Researcher: The target is the nucleotidyl transferase AbiEii/AbiGii toxin family protein from Candidatus Magasanikbacteria, and the binder is an 81-residue minibinder.

Target sequence: MLNKEKHNLTMGRIIKEIYNNKALAPLLGFKGGTCAYYFYGLPRFSVDLDFDLLKTDEITQKKVFEEVEKILITHGVIKDKIIKFFTIWFLLSYSKEDHNIKVEISTRRPEININEYYEFKELLGTPVLIPKQDYMFANKLVALVDRKNLVIRDVFDIHFFASQDWDIDKNIVELKTGKKFKEYLQDCIETIEDIKGNELLSGIGELIDEKQKLWVKNSLKKETIFQLRLRANVEE

Starting binder sequence: MSKIERLRAQYRRVMRLIADDSVSVEELQREAKGLQLSVVRDMQGNEDEDEKEEALQLVIEVTKALFRRIRRVAREEEARQ

Modelled complex:
Amino acid sequence: MLNKEKHNLTMGRIIKEIYNNKALAPLLGFKGGTCAYYFYGLPRFSVDLDFDLLKTDEITQKKVFEEVEKILITHGVIKDKIIKFFTIWFLLSYSKEDHNIKVEISTRRPEININEYYEFKELLGTPVLIPKQDYMFANKLVALVDRKNLVIRDVFDIHFFASQDWDIDKNIVELKTGKKFKEYLQDCIETIEDIKGNELLSGIGELIDEKQKLWVKNSLKKETIFQLRLRANVEE
Amino acid sequence: MSKIERLRAQYRRVMRLIADDSVSVEELQREAKGLQLSVVRDMQGNEDEDEKEEALQLVIEVTKALFRRIRRVAREEEARQ
């Protein structure tokens, strides 16, 4: 059972502790749906903490693992923790009755200097390093087609970003996909068109309210496709 | 005035500006972006699919006209040099 208030308070405390830690703050870029929720007004709840590791050598990975562990154990029981080949991740149980918090840190070596795509923003007086809007939007579009399984949260987020008139970093999309931006947007449209009606609440149902569920079932596909058609048709 | 009627009026204004050779490409780009943003705002959640398709076509036509103007200006600059 997801208690949104308790989950949100716990996530917020963890983020602040991470960015008040001198060993962690310069090394982690906070990203993903929860970043969009806290900083960009994403109108769905988000339950995971996702980061990029900005320096990916083995020594840095071990240090980050240890320092994040020290923070998490003050909030509950770590049910699982591991350094994988491309990811550091933890599963925190802060309550026996509540949804766990997954903390996931990408250690994948970037093809680009990702420091140029991040900026500091304050969360309740603590500077947090987050992706610029156009970079976040570009990465969400790349993830939409690239994922093994379609994630309806990605479609929801893309609709929100487009409806808020966010720019898209076209160069990042082209670099990561090897396709022209307009061509790639058509691939996104086709991917969304293929979503079946019985899949539309998958993975998002407990993150949105009943009014939003109705809108997602009836409108998310067509509204997202409309926004992407607008973006594709202003390209040469 | 309905939202689609306002978009049509804005479309006509932008097309007149594109036809006016004294207007800079930079200003035309801002005006074309303005129409795109108006369509996002005004057509979001509109249940009339014919109006949404018309609004998309207004943006398509402005975009075509803008790129023709950009290409023409570029050719004129090369010829002058």

All structures and outcomes here are computed, not measured: a structural model considers these effects likely, but nobody has verified them. Take the mutant that combines M43S, at the end of binder helix 2, with Q44E, in the loop that follows. How does it compare with the starting design?

Modeller: It is a better predicted binder, so both substitutions are carried forward and this mutant becomes the incumbent. Binder Ser43 still touches target Phe226, as Met43 did. Binder Glu44, like Gln44, sits only loosely near target His159 and Ser163, and the approach to target Glu223 is gone. The backbone of binder Gly45 also loses its hydrogen bond to Glu223 in this model. Nothing in these contacts explains the gain, and because the two changes came together, neither can be credited alone.

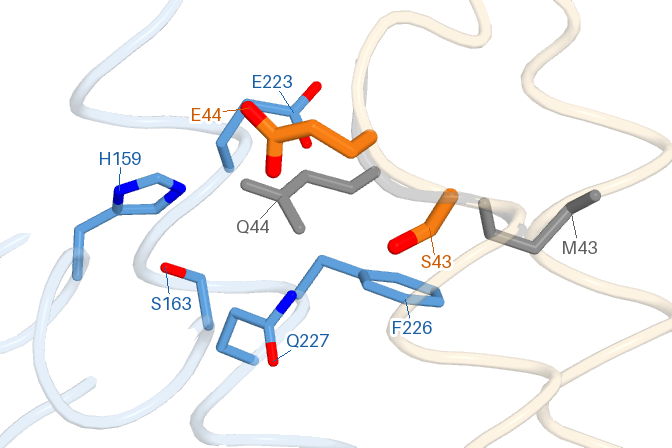
Close-up of M43S and Q44E, with the old side chains gray, the new ones orange, and target residues His159, Ser163, Glu223, Phe226 and Gln227 blue. Only one of the repeated predictions is pictured each time, with dashes for its possible hydrogen bonds; only those that persist from model to model count as bonds in the text.

Researcher: Next is E53Y, in binder helix 3. What does an aromatic ring do there?

Modeller: This mutant is a far poorer predicted binder, and the incumbent stays. Binder Glu53 forms a salt bridge with target Arg229, whereas Tyr53 makes no steady contact with the target. The likely reason is charge: tyrosine is neutral and cannot replace the acid that pairs with arginine.

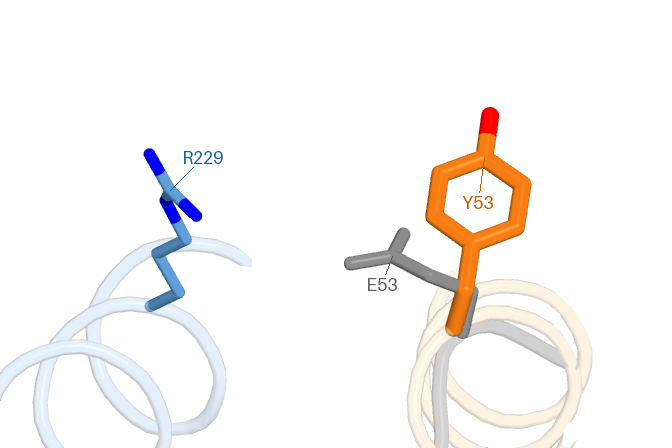
Close-up of E53Y beside target Arg229.

Researcher: One position earlier on the same helix, K52F also brings in an aromatic ring. Does it help?

Modeller: No, it is a far poorer predicted binder, and the incumbent is unchanged. Binder Lys52 does two jobs: it pairs with target Glu223 and lies against target Phe226. Phe52 keeps the second contact but, having no charge, loses the first, which probably matters. The whole binder also shifts in the model. Binder Lys33 gains a hydrogen bond to the backbone of target Ser163, and binder Val40 now meets Glu223 and Phe226. In exchange, binder Gln36 leaves Val234, Leu37 leaves Asp165 and Val39 leaves Leu230.

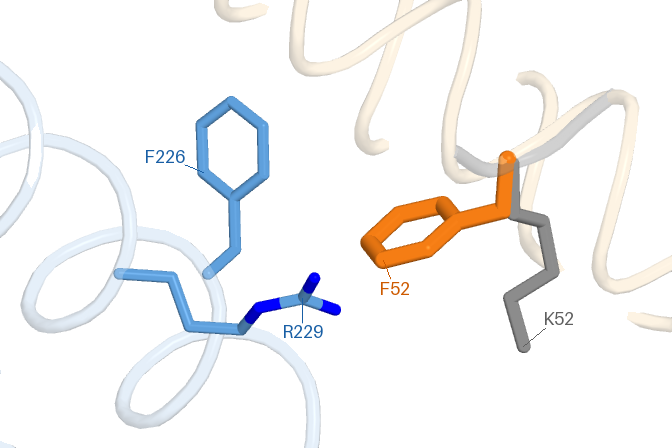
Close-up of K52F, with the old binder laid onto the new pose and target Phe226 and Arg229 drawn.

Researcher: Now a double mutant, E53Q with F67R, both in helix 3. Glutamine is close to glutamate in size, and the arginine adds a positive charge further along.

Modeller: The pair is a far poorer predicted binder, so neither substitution is kept. Gln53 has no steady contact, and the salt bridge to target Arg229 is lost. Binder Phe67 rests on target Glu235 and Glu236. Arg67 makes a salt bridge with Glu235, touches target Val234 and hydrogen-bonds to its backbone, but it also sits close to target Arg231, a like charge. The binder settles in a different pose, so the blame can't be divided between the two changes. Losing the negative charge at 53 is a plausible contributor.

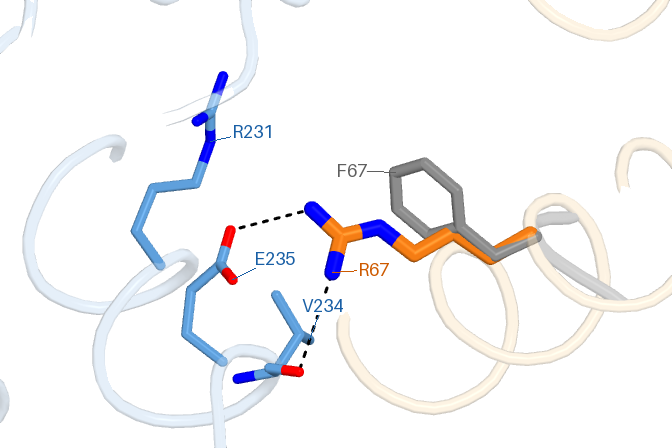
Close-up of F67R, with the old binder laid onto the new pose and target Arg231, Val234 and Glu235 drawn.

Researcher: What about E53D, which keeps the negative charge but shortens the side chain?

Modeller: It too is a far poorer predicted binder, and the incumbent stands. Asp53 makes no steady contact with the target, and the salt bridge to Arg229 disappears. Since the charge is retained, the shorter reach of aspartate is the likely problem. Position 53 seems to need both the acid and glutamate's length.

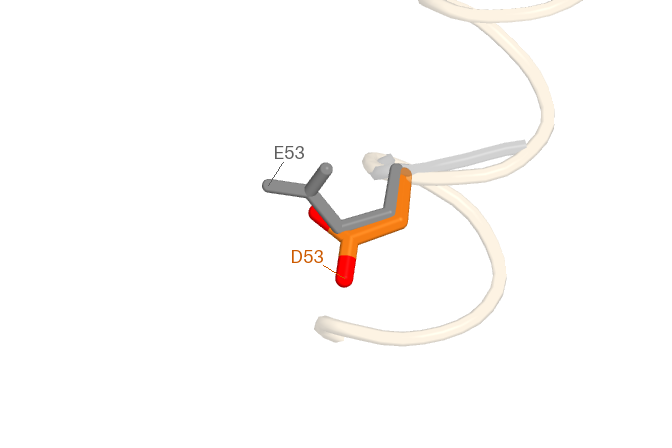
Close-up of E53D, with the old binder laid onto the new pose; no target residue is close enough to be drawn.

Researcher: Back to position 52, this time with K52R, one positive side chain for another.

Modeller: This mutant is a better predicted binder and becomes the new incumbent. Binder Arg52 keeps both of lysine's contacts, the salt bridge with target Glu223 and the packing against Phe226. Retaining the charge probably explains why it avoids the fate of phenylalanine, but the contacts at 52 don't show why it should surpass lysine. Nearby, binder Glu44 gains a hydrogen bond to target His159 and a contact with Glu223, and Val40 reaches target Gln227. Binder Gln36 and Val59 both lose touch with Leu230.

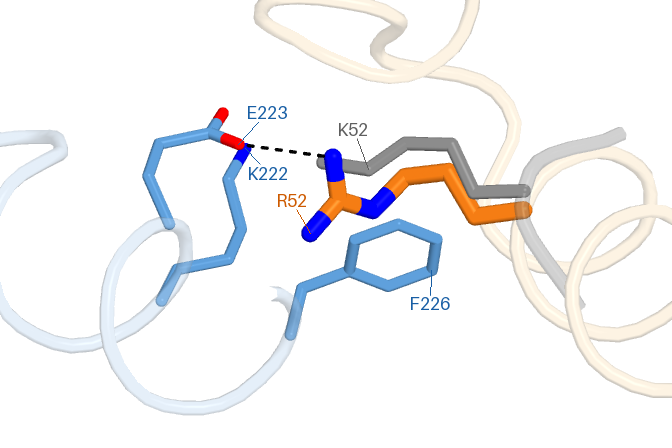
Close-up of K52R with target Lys222, Glu223 and Phe226.

Researcher: Val40, in helix 2, is greasy. Suppose V40N makes it polar.

Modeller: The result is a predicted binder about as good as the incumbent, so the substitution is not adopted. Val40 touches target Gln227. Asn40 hydrogen-bonds to Gln227, to Asp165 and to the backbone of Ala162, and also packs against Leu230. Binder Gln36 and Val59 regain Leu230 as well, while binder Lys33 gives up its salt bridge with Asp165. That loss may offset the new contacts, though the model doesn't settle it.

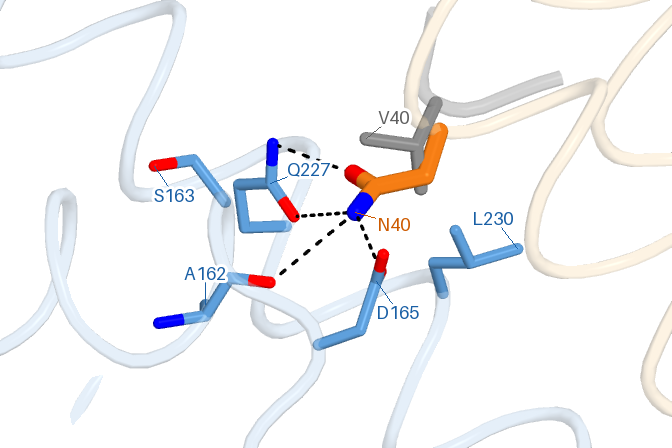
Close-up of V40N with target Ala162, Ser163, Asp165, Gln227 and Leu230.

Researcher: And S2T, near the start of the chain?

Modeller: There is no real change in predicted binding, and the incumbent remains. Neither Ser2 nor Thr2 has a steady contact with the target, so a small change there would be expected to matter little.

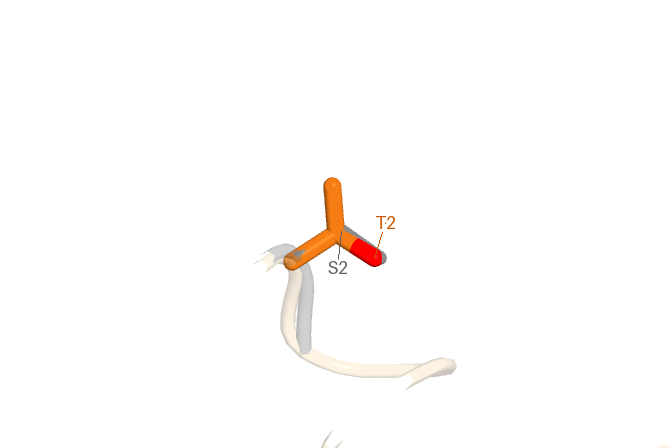
Close-up of S2T; no target residue is close enough to be drawn.

Researcher: Position 40 again, now with V40S, which is polar but smaller than asparagine.

Modeller: V40S is a better predicted binder; it is carried forward as the incumbent. Binder Ser40 hydrogen-bonds to target Gln227 through both its side chain and its backbone, where valine only packed. Binder Glu44 also gains a hydrogen bond to Gln227, Gln36 returns to Leu230, and Lys33 trades its salt bridge with Asp165 for one with Asp167. Asparagine also bonded to Gln227 without any gain, so polarity alone is not the answer. A side chain both small and polar may suit this spot best.

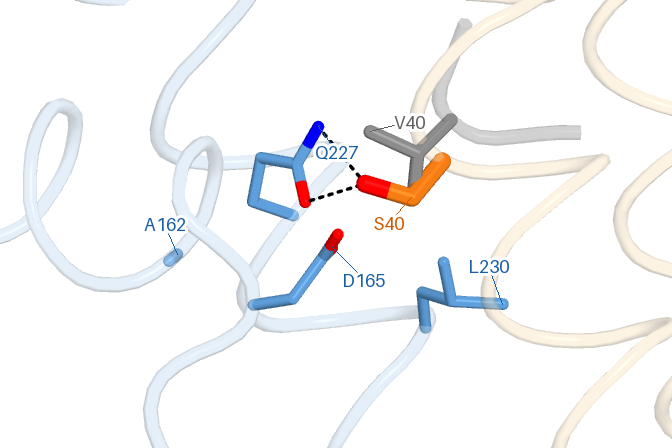
Close-up of V40S with target Ala162, Asp165, Gln227 and Leu230.

Researcher: Consider S22G, in a loop, together with L37V, in helix 2.

Modeller: This double mutant and the incumbent are nearly level as predicted binders, so neither change is kept. Position 22 has no steady target contact before or after. Binder Val37 still touches target Asp165, as Leu37 does, which is consistent with the flat result.

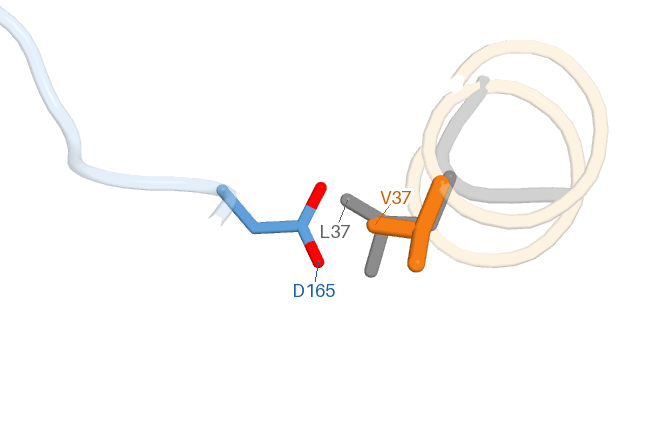
Close-up of L37V with target Asp165.

Researcher: Then I60K, in helix 3, where a greasy side chain becomes a charged one.

Modeller: That makes a poorer predicted binder, and the incumbent holds. Both Ile60 and Lys60 pack against target Asn233. The backbone of binder Leu56 even gains a hydrogen bond to Asn233, while Lys33 loses its salt bridge with Asp167. A plausible reading is that this spot favors a greasy side chain over a charged one.

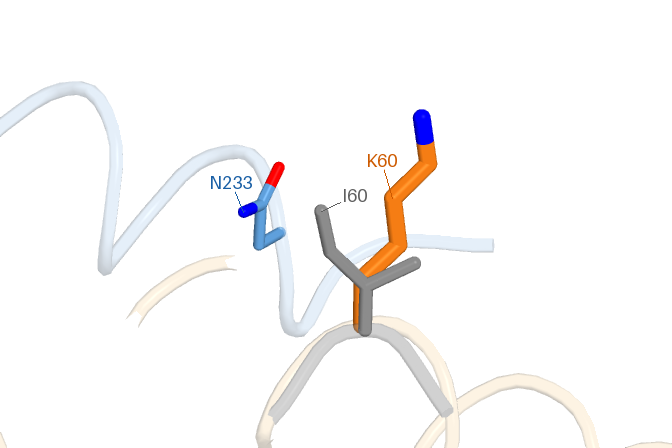
Close-up of I60K with target Asn233.

Researcher: In the loop, G45S adds a small side chain to a glycine. What follows?

Modeller: A poorer predicted binder follows, and glycine stays. In the incumbent's model, the backbone of Gly45 hydrogen-bonds to target Glu223; Ser45 has no steady contact. Binder Ser43 gains a hydrogen bond to Gln227 as Glu44 loses its own. The missing bond to Glu223 may contribute, but it was also absent when M43S and Q44E came in, and that mutant improved. It is a weak explanation by itself.

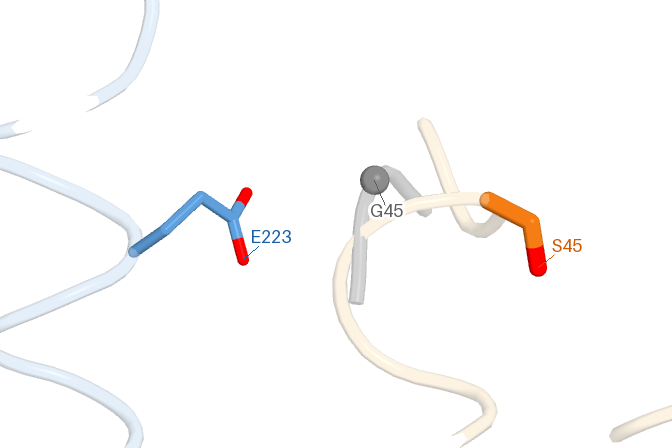
Close-up of G45S with target Glu223.

Researcher: How does L37V fare alongside T63S, a slight trim in helix 3?

Modeller: Together they give a poorer predicted binder, so the incumbent is unchanged. Val37 keeps the contact with target Asp165. Ser63 still packs against target Val234, as Thr63 does, and adds a hydrogen bond to its backbone. The contacts therefore don't account for the decline, and this pair can't show which substitution causes it.

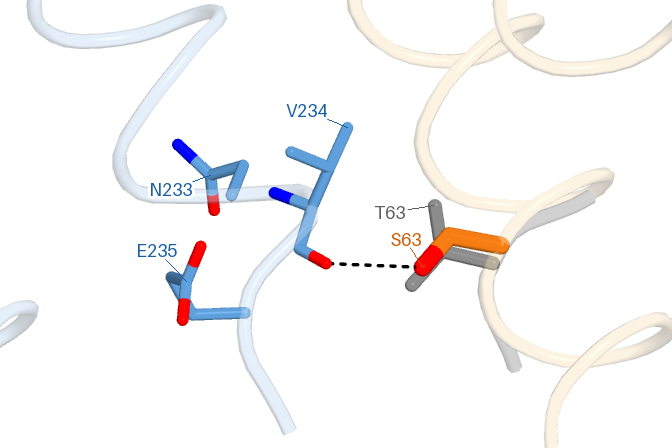
Close-up of T63S with target Asn233, Val234 and Glu235.

Researcher: And L37V combined with I60K?

Modeller: This one is a far poorer predicted binder, and it is set aside. Val37 still meets Asp165, Lys60 still meets Asn233, and the backbone of Leu56 again bonds to Asn233. I60K was already unfavorable alone, so it probably carries much of the harm, but the contacts don't reveal why the pair does so badly.

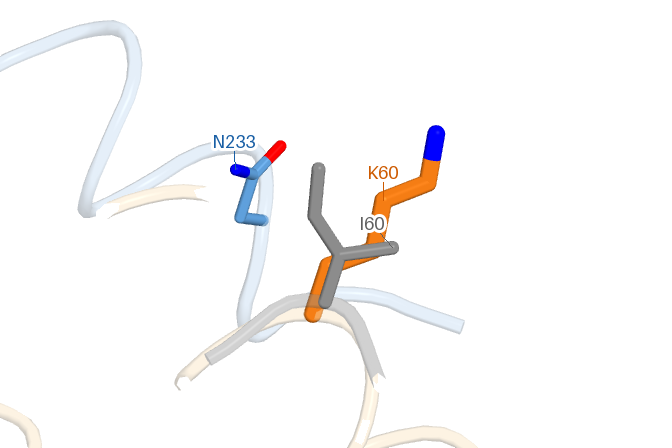
Close-up of I60K, from the mutant that also carries L37V, with target Asn233.

Researcher: What does L37V do by itself?

Modeller: Very little: it is predicted to bind about as well as the incumbent, which stays. Valine and leucine both touch target Asp165, so either greasy side chain seems to serve. This also makes T63S the likelier source of the decline when those two were paired.

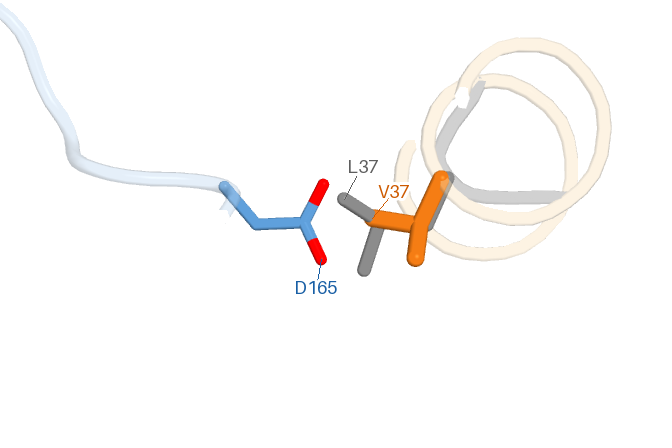
Close-up of L37V as a single substitution, with target Asp165.

Researcher: N46F puts a large aromatic residue in the loop. Does it find a partner?

Modeller: It matches the incumbent as a predicted binder, without surpassing it, and is not adopted. Neither Asn46 nor Phe46 has a steady target contact. Its neighbors rearrange: Ser43 gains a hydrogen bond to Gln227, and Glu44 swaps its bonds to His159 and Gln227 for contact with target Trp215, including a hydrogen bond. Gly45 loses its backbone bond to Glu223. These gains and losses may roughly cancel.

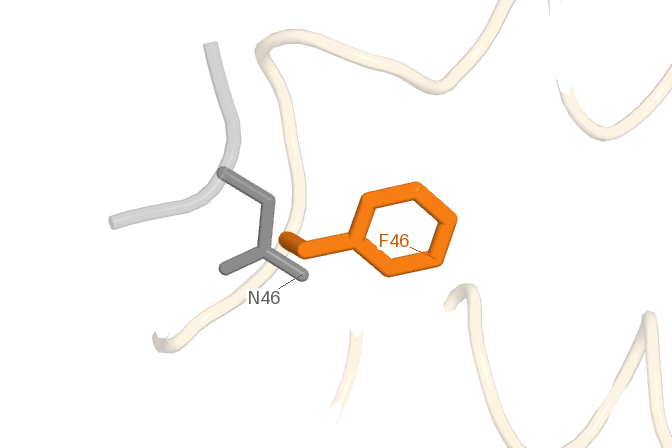
Close-up of N46F; no target residue is close enough to be drawn.

Researcher: Which design stands at the end, and what does it teach?

Modeller: The best is the mutant carrying M43S, Q44E, K52R and V40S. It is a far better predicted binder than the starting design, and the model is confident about its interface.

Final binder sequence: MSKIERLRAQYRRVMRLIADDSVSVEELQREAKGLQLSVSRDSEGNEDEDEREEALQLVIEVTKALFRRIRRVAREEEARQ

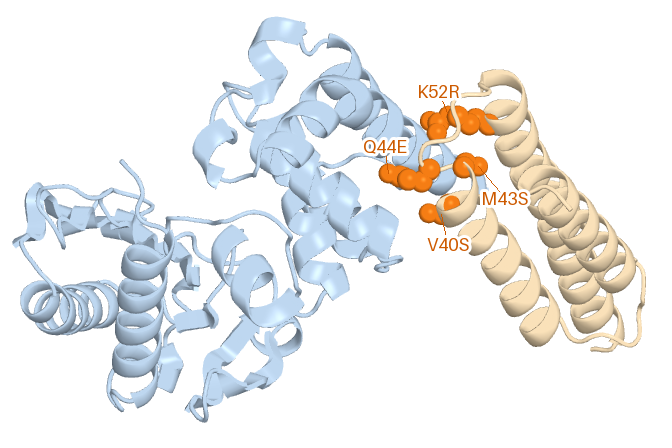
The whole final complex, with the target pale blue, the binder pale orange, and the side chains that differ from the start shown as orange spheres.

Researcher: So what does this target want from a binder?

Modeller: The predictions favor matching its charges first. Position 53 wants glutamate, long enough to pair with target Arg229; tyrosine and aspartate both fail badly, and glutamine does so alongside F67R. Position 52 wants a positive side chain that pairs with Glu223 and lies along Phe226. Arginine is favored over lysine, and phenylalanine is to be avoided.

On helix 2, position 40 favors small, polar serine beside Gln227, while position 37 accepts leucine or valine. On helix 3, position 60 favors greasy isoleucine over lysine near Asn233, and threonine looks safer than serine at 63, though that was tested only alongside L37V. Gly45 is best left alone. Serine at 43 and glutamate at 44 are favored as a pair, with their separate shares unknown.

The model also places Leu56 and Val59 against Leu230, and pairs Glu47 with Lys222 and Arg71 with Glu236. Those four positions were never varied, so keeping them is a reasonable default, not a tested lesson.